The target was a TNase-like domain-containing protein from Aminivibrio sp.; the sequence used may represent just one domain of it.

Target sequence: MEEAARSGAGLWSRSENRIFNPSQVWSEATVLAGSFVTVRMTLERVEERGRRILLSQGRLTVTAYRNSRTEALLGLRKGDRVTVRGKLVLSPRGCEIPVASFLQVSRDSDG

The site spanned a helical stretch bearing W26, A29 and T30, a strand bearing K87, V89 and L90, and the loop from S91 to G94 that follows it. It also took in A33, G34, Y65, E96, P98 and the arginines R49, R51, R52 and R59, so it offered both nonpolar surface and considerable positive charge.

The starting design was a 91-residue minibinder that could not be placed on the target with confidence.

Starting sequence: HISREKKLKYIRVLMNFLKKEQYPEKSNKDILDLGFTVEYDSETETLTLISKELGMEMPVPKEDYEEYEEEYGEDEEYLFSDEELEAILNQ

Predicted structure:
């Protein structure tokens, strides 16, 4: 019974299918940390720091070690709307989602 | 590589962050009982504090350390003793 209800043979209101925004992620950070989350965000900053690419809005930063799988993220710009899926971690800066591939970040089709 | 002394400084920053921001109501013992361990990735120069019980990870890359140390490394009171921080590193 639980597996059928969770797998959604007609039911979709479970928290693991939730799409968060950055403020929601931050407000629930200690509960969500360690979980894979889907976050829709509007980029406020796209930058490099050391060997990392940083995409941020508010207290949420998507981070990637720069390599051939993540280089494409540098094509994103401030104002771009993106959907990110990855594991949520905490830091003194706020919340982070480390990504290993540009496939974890998709530009929303309407911007 | 990162020295043991440097690892302890990173751990202090993260434990101070936990005490001040995430768990201000918990005693030091209760925070330590969350079962934190430490990993260091030399390729990314990142120390990560981990609680497998909570599924929690808190990374500190080298390039972020000085900023974090300014916010959480200085304190008017000792939040955690050296002995308490050493216990985390020795796990």
């Amino acid at each position: 019974m639980e597996e059928a209800a969770r797998s959604g043979a007609g039911l979709w209101s479970r928290s693991e299918n939730r799409i968060f925004n950055p403020s929601q992620v931050w407000s629930e950070a200690t509960v969500l940390a360690g979980s894979f989350v889907t976050v829709r965000m509007t980029l406020e900053r796209v930058e490099e720091r050391g060997r990392r690419i940083l995409l941020s809005q508010g207290r949420l930063t998507v981070t990637a070690y720069r390599n051939s799988r993540t280089e494409a993220l540098l094509g994103l710009r401030k104002g771009d709307r993106v959907t990110v899926r990855g594991k949520l971690v905490l830091s003194p800066r706020g919340c982070e989602i480390p990504v290993a591939s540009f496939l974890q970040v998709s530009r929303d089709s309407d911007g | 590589h990162i020295s043991r002394e440097k690892k302890l400084k990173y751990i202090r920053v993260l434990m101070n962050f936990l005490k001040k921001e995430q768990y201000p109501e918990k005693s030091n013992k209760d925070i330590l009982d969350l079962g934190f361990t430490v990993e260091y990735d030399s390729e990314t120069e990142t120390l990560t504090l981990i609680s497998k019980e909570l599924g929690m990870e808190m990374p500190v890359p080298k390039e972020d350390y000085e900023e974090y140390e300014e916010e959480y490394g200085e304190d008017e009171e000792y939040l955690f003793s050296d002995e308490e921080l050493e216990a985390i590193l020795n796990q």

All structures and binding outcomes here came from computation, and none was measured. A script chose the mutations, each time applying them to the running best, which at first was the starting design. Mutations always refer to the binder.

The first mutant carried L14V and E43T, and it was predicted to be a looser binder than the running best. L14V shortened a hydrophobic side chain in the first helix, while E43T removed a negative charge from a loop. Neither parent nor mutant had a reliable pose, so no contact could be blamed, and the pair was dropped.

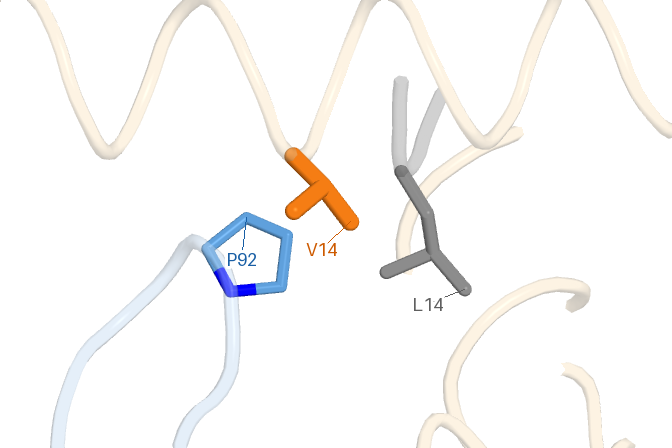
L14V near target P92, with the old side chain in gray, the new one in orange and target residues in blue, as in all the close-ups. These views use one predicted model apiece and draw its polar contacts as dashes; the discussion ignores those that don't recur across predictions.

In the E67Y mutant, the modelled association with the target was weaker than in the running best. An acid in the third helix had become a large, neutral aromatic residue. Giving up negative charge might be unhelpful against an arginine-rich site, but with the placement uncertain before and after, that was only a conjecture.

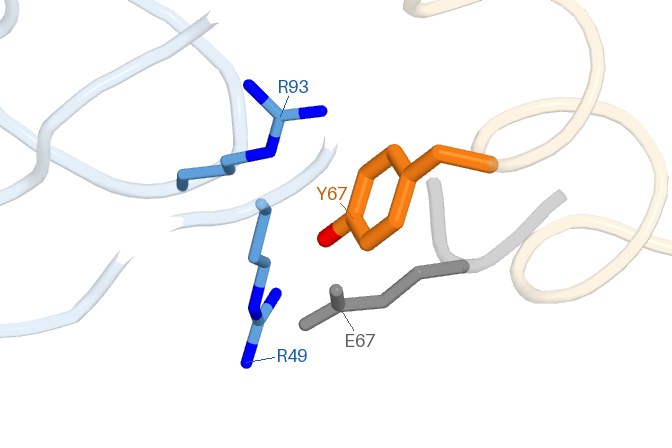
E67Y with target R49 and R93.

The computed outcome for E43I with D64R, compared with the running best, was a loss. The loop glutamate became hydrophobic, and an aspartate in the third helix had its charge reversed. Both mutations made the binder more positive, which could disfavor an approach to arginines, but there was no trustworthy pose to check this against or to tell the two apart.

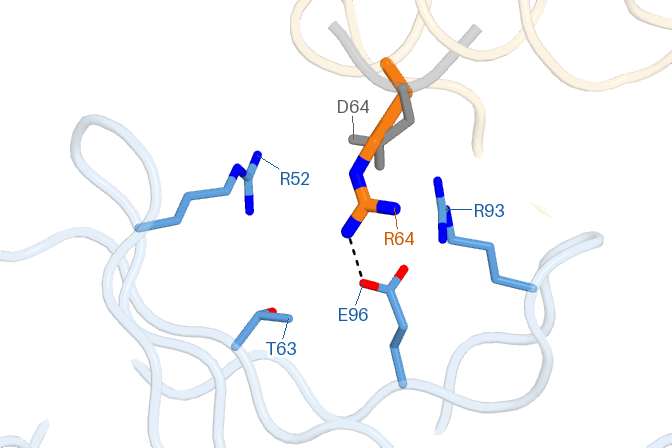
D64R with target R52, T63, R93 and E96, the old binder overlaid on the new pose.

P61T made predicted binding weaker. It replaced a rigid proline in the third strand with a small polar residue of a kind common in sheets. The binder's position stayed unresolved, leaving the result without a structural explanation.

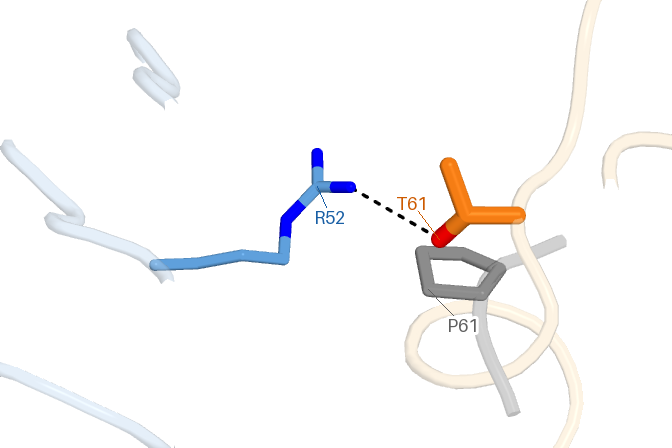
P61T beside target R52.

With P59R and D64E together, the binder's expected hold on the target was looser. The first put a long, positive side chain in place of another proline of the third strand, and the second lengthened an acid while keeping its charge. No dependable pose emerged, and the cost could not be assigned to either mutation.

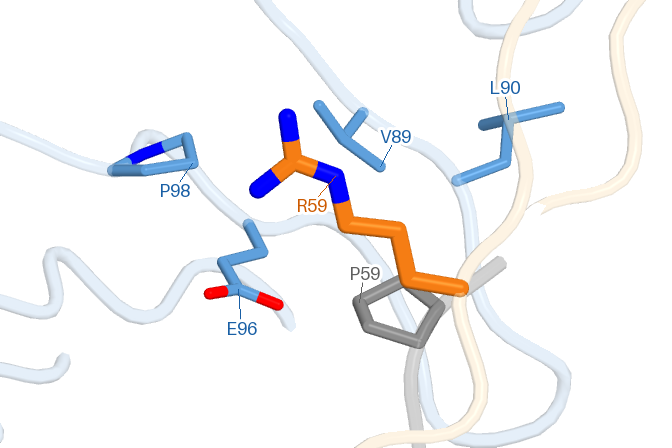
P59R with target V89, L90, E96 and P98.

G55E came next, and the resulting binder was modelled as binding less tightly than the running best. Glycine permits backbone angles that other residues find difficult, so a glutamate at the start of the third strand may have strained the binder itself. There were no reliable contacts to consult, and the glycine stayed.

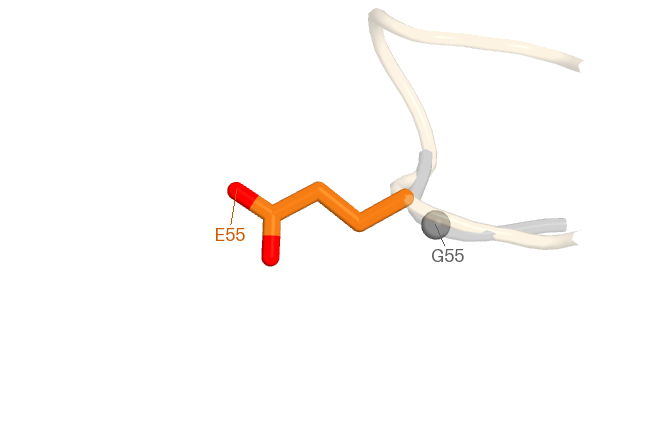
G55E with the old binder overlaid on the new pose and no target residue near enough to draw.

In the mutant combining F17I and Y68I, predicted binding was weaker than in the running best. Aromatic rings in the first and third helices both gave way to isoleucine, which is still hydrophobic but smaller and less favorable in a helix. Placement remained uncertain, so lost packing could not be distinguished from an effect on the fold. The starting design remained the running best.

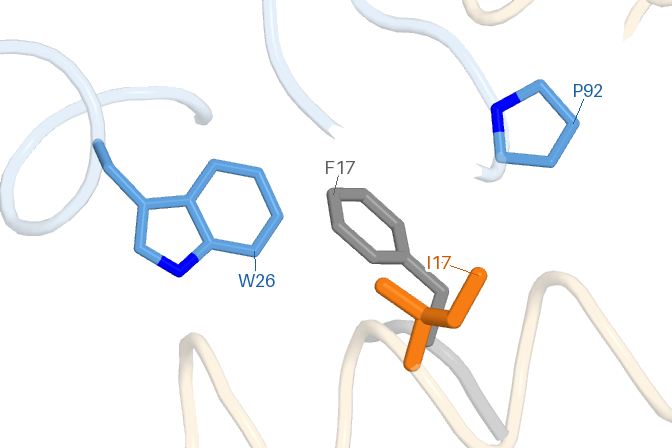
F17I with target W26 and P92, the old binder overlaid on the new pose.

For E43D with V60I, the predicted outcome against the running best was a gain. Both were conservative mutations, one shortening the loop acid and the other adding a carbon to a hydrophobic side chain in the third strand. The binder now had a defined pose, yet neither D43 nor I60 touched the target consistently. The contacts therefore did not explain the gain, which may have come indirectly from how the binder held its shape. Both mutations were carried forward.

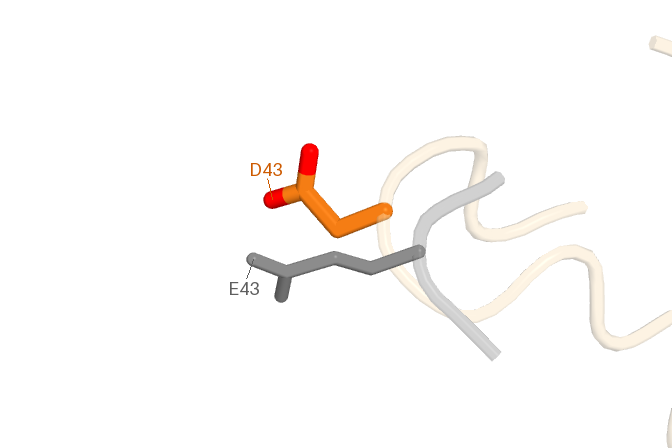
E43D with the old binder overlaid on the new pose and no target residue within drawing range.

Y23L made computed binding stronger. In the loop after the binder's first helix, Y23 had both packed against target T30 and formed a hydrogen bond with it. Leucine kept the packing and gave up the hydrogen bond. That bond was apparently dispensable, and a smaller nonpolar side chain may have fitted more comfortably beside the threonine. This mutant became the running best.

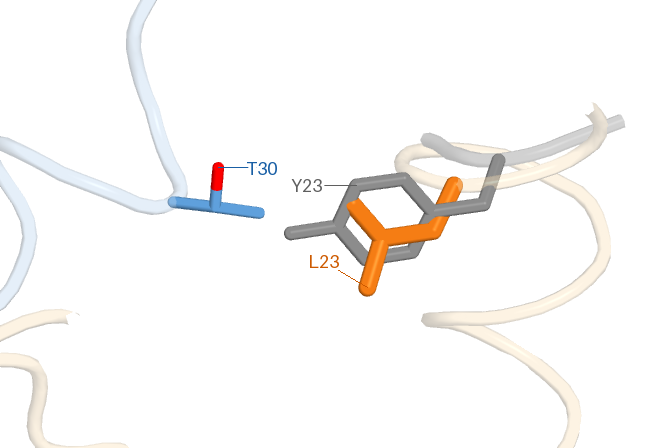
Y23L next to target T30.

With Q22M and E76A, the modelled hold on the target was far looser. Binder Q22, at the end of the first helix, had rested against target T30 and L90, whereas E76 lay in a loop with no lasting target contact. The mutant could no longer be placed reliably. Replacing the glutamine's polar amide with a nonpolar methionine was the more direct disturbance of the interface, but an indirect effect of E76A could not be excluded.

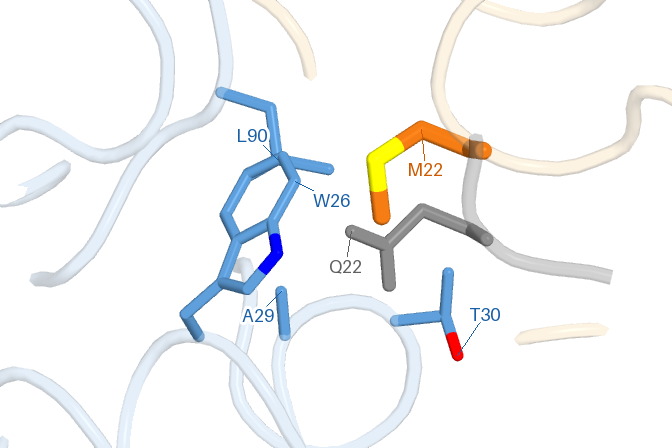
Q22M with target W26, A29, T30 and L90.

F17Y was evaluated alone, and the resulting binder was predicted to be far looser than the running best. The binder's phenylalanine had nestled against target W26, L90, S91 and P92, and with tyrosine there the pose became uncertain. The only chemical difference was a hydroxyl on the ring. This suggested a close-fitting, largely nonpolar niche with either no room for that group or no hydrogen-bonding partner to compensate for burying it.

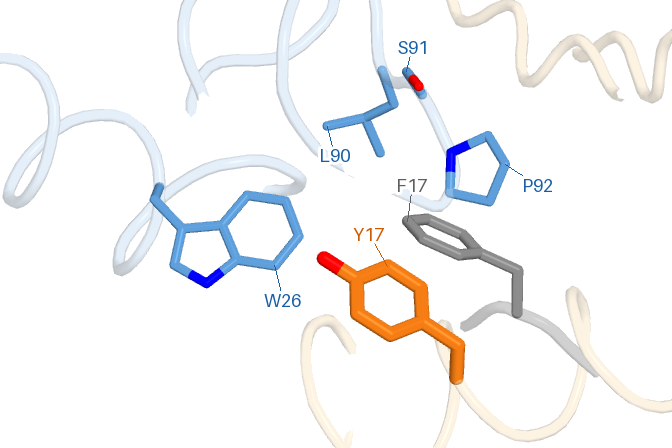
F17Y among target W26, L90, S91 and P92.

In the L23R and E63R mutant, the computed association was much weaker than in the running best, and no clear pose survived. Binder L23 had lain against target T30, while E63 in the third helix had made no consistent contact. The mutant traded a nonpolar contact for a charged residue and moved the binder's net charge sharply positive. Repulsion from the target's arginines was a plausible cause, though neither mutation was tested separately.

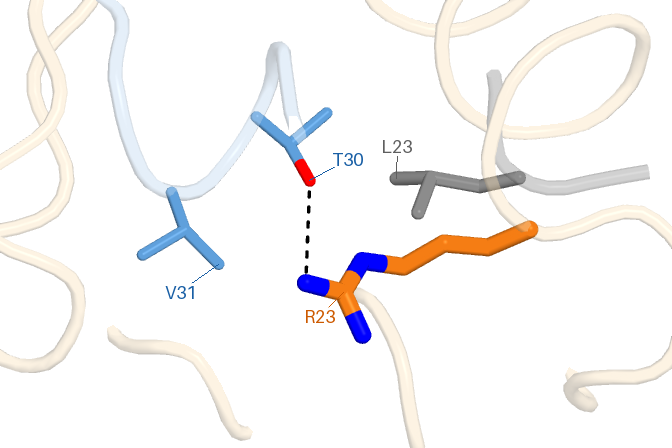
L23R with target T30 and V31.

The predicted outcome for L14H with F17Y, relative to the running best, was a large loss. Binder L14 and F17, about a helical turn apart, had both leaned on target P92, whose ring offers a nonpolar surface. Making both more polar left the binder without a settled position. F17Y had already caused a large loss alone, so this showed only that histidine did not rescue it.

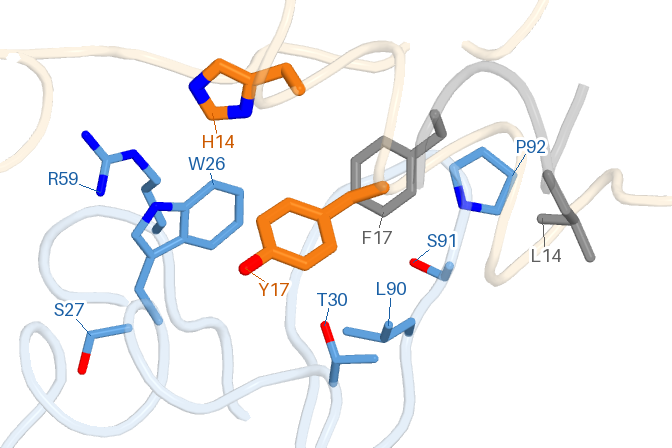
F17Y and L14H with target W26, S27, T30, R59, L90, S91 and P92.

P61T, now applied to a running best that had a defined pose, made modelled binding far weaker. Binder P61 had no persistent contact with the target, yet the mutant's placement became unreliable. No lost contact of that residue accounted for this. One possibility was that, in this sequence, the proline helped to set the shape of the third strand.

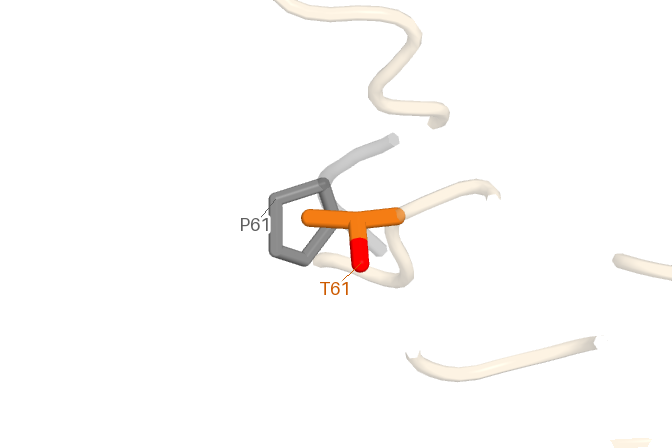
P61T with the mutant overlaid on the earlier design's pose and no target residue close enough to show.

With F17W and D64Y, the expected hold on the target was much looser, and the pose was no longer well defined. Tryptophan put a larger ring where binder F17 had met target W26, L90, S91 and P92. Tyrosine removed the charge with which binder D64 had formed a salt bridge to target R93. Crowding at the first position, the missing ion pair at the second, or both could have been responsible.

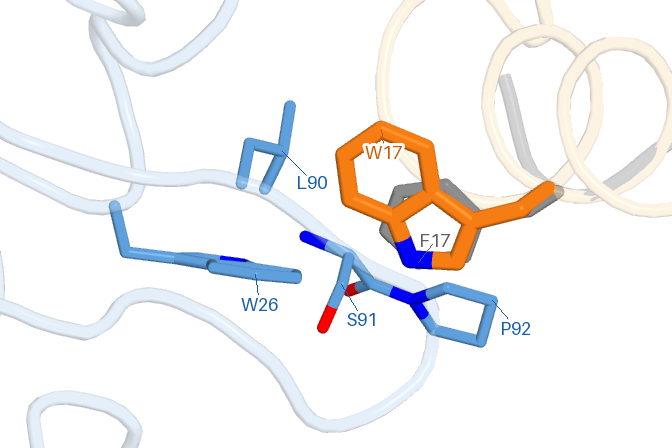
F17W with target W26, L90, S91 and P92, the mutant overlaid on the earlier design's pose.

F17Q was then paired with L54M, giving a binder computed to be far looser than the running best and lacking a reliable pose. Glutamine replaced the ring at binder position 17 with a flexible polar chain. L54, in the loop before the third strand, had only grazed target T30 and V31, and methionine was a mild substitute. F17Q was thus the likelier cause, consistent with the other losses at that position, although the pairing left this unproven.

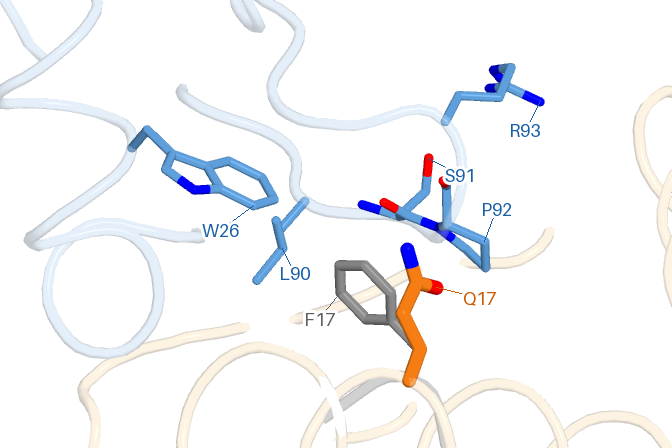
F17Q with target W26, L90, S91, P92 and R93, the mutant overlaid on the earlier design's pose.

In the mutant with E57Q and P59F, predicted binding was far weaker than in the running best. Binder E57 had formed a salt bridge with target K87 and a backbone-to-backbone hydrogen bond with A33, and binder P59 had packed against target V89. Glutamine kept roughly the glutamate's shape without its charge, while phenylalanine added considerable bulk to the same strand. The pose became uncertain, and either mutation might have unsettled it.

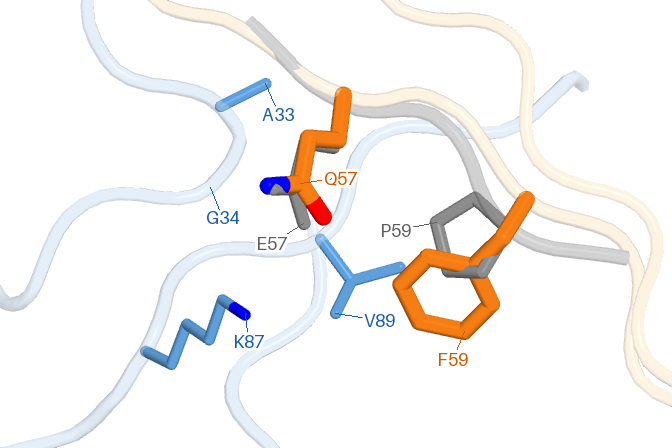
P59F and E57Q with target A33, G34, K87 and V89, the mutant overlaid on the earlier design's pose.

The modelled outcome for L54Q with E57Y was a large loss against the running best, again with no dependable placement. A polar residue replaced the binder leucine that had brushed target T30 and V31, and tyrosine removed the acid that had paired with target K87. Both mutants that neutralized binder E57 had fared badly, which pointed to a role for that salt bridge, but each also carried a second mutation.

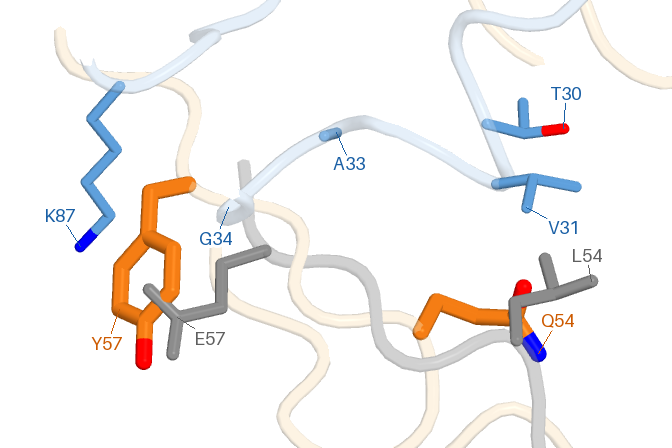
E57Y and L54Q with target T30, V31, A33, G34 and K87.

P59R together with P61T made predicted binding far stronger, and both were kept. Binder R59 retained the proline's packing against target V89 and added a backbone-to-backbone hydrogen bond with L90, despite bringing its positive charge near target K87. Binder T61 lightly touched target R52 and Y65, where the proline had made no regular contact. The rest of the interface shifted as well. Binder V13 gained packing against target P92, F17 against G94, and Q22 against W26, while binder F17 lost its contact with target S91, M56 with A33, and Y68 with P92.

Proline lacks a backbone NH and restricts backbone geometry, so removing both prolines may have let the binder's third strand pair with the target strand at L90. Neither mutation could take the credit alone. P61T by itself had been a large predicted loss on this same parent, and P59R had been a loss alongside D64E on the starting design. Replacing P59 with phenylalanine, alongside E57Q, had not helped either. The benefit appeared to depend on the combination.

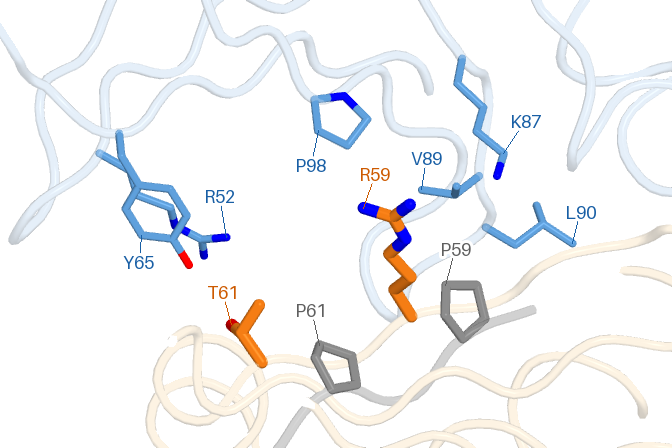
P59R and P61T with target R52, Y65, K87, V89, L90 and P98.

That mutant was the best design overall. It carried Y23L, E43D, P59R, V60I and P61T, had a confidently modelled interface, and was predicted to bind far better than the starting design.

Final sequence: HISREKKLKYIRVLMNFLKKEQLPEKSNKDILDLGFTVEYDSDTETLTLISKELGMEMRITKEDYEEYEEEYGEDEEYLFSDEELEAILNQ

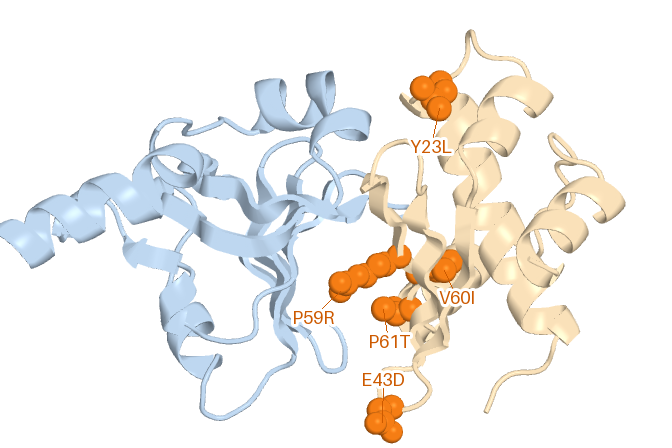
The whole final complex, with the target in pale blue, the binder in pale orange and the side chains that differ from the start as orange spheres.

Taken together, the predictions favored a binder that covered the target's nonpolar patch at W26, L90 and P92. Phenylalanine at binder position 17 was the best-supported requirement, since even an added hydroxyl was costly and every mutant that replaced it did worse. Binder V13, L14 and I60 supplied aliphatic packing around target P92. Binder Q22 lay against target W26 and T30, and binder E21 packed on W26 while forming a salt bridge with target R59. Leucine was preferred to tyrosine at binder position 23, although it was not among the final interface contacts.

The predictions also favored a strand able to run alongside target V89 and L90. In the final model, the backbones of binder E57 and R59 hydrogen-bonded to target L90 and both residues packed against V89. Binder M56 and M58 gave nonpolar cover to target L90, with M56 also reaching T30. Arginine and threonine at binder positions 59 and 61 were supported only as a pair.

Around this core, the models favored acidic side chains facing the target's positive charges. Binder E57 paired with target K87, E63 with R51, D64 with R52 and R93, and E67 with R49 and R93. Two like-charge approaches were tolerated, binder R59 near target K87 and binder D64 near target E96. The changes to avoid, on these predictions, were polar or larger replacements for binder F17, P61T without its partner, and neutralizing or reversing those acids, with the caution that most of the evidence on the acids came from double mutants.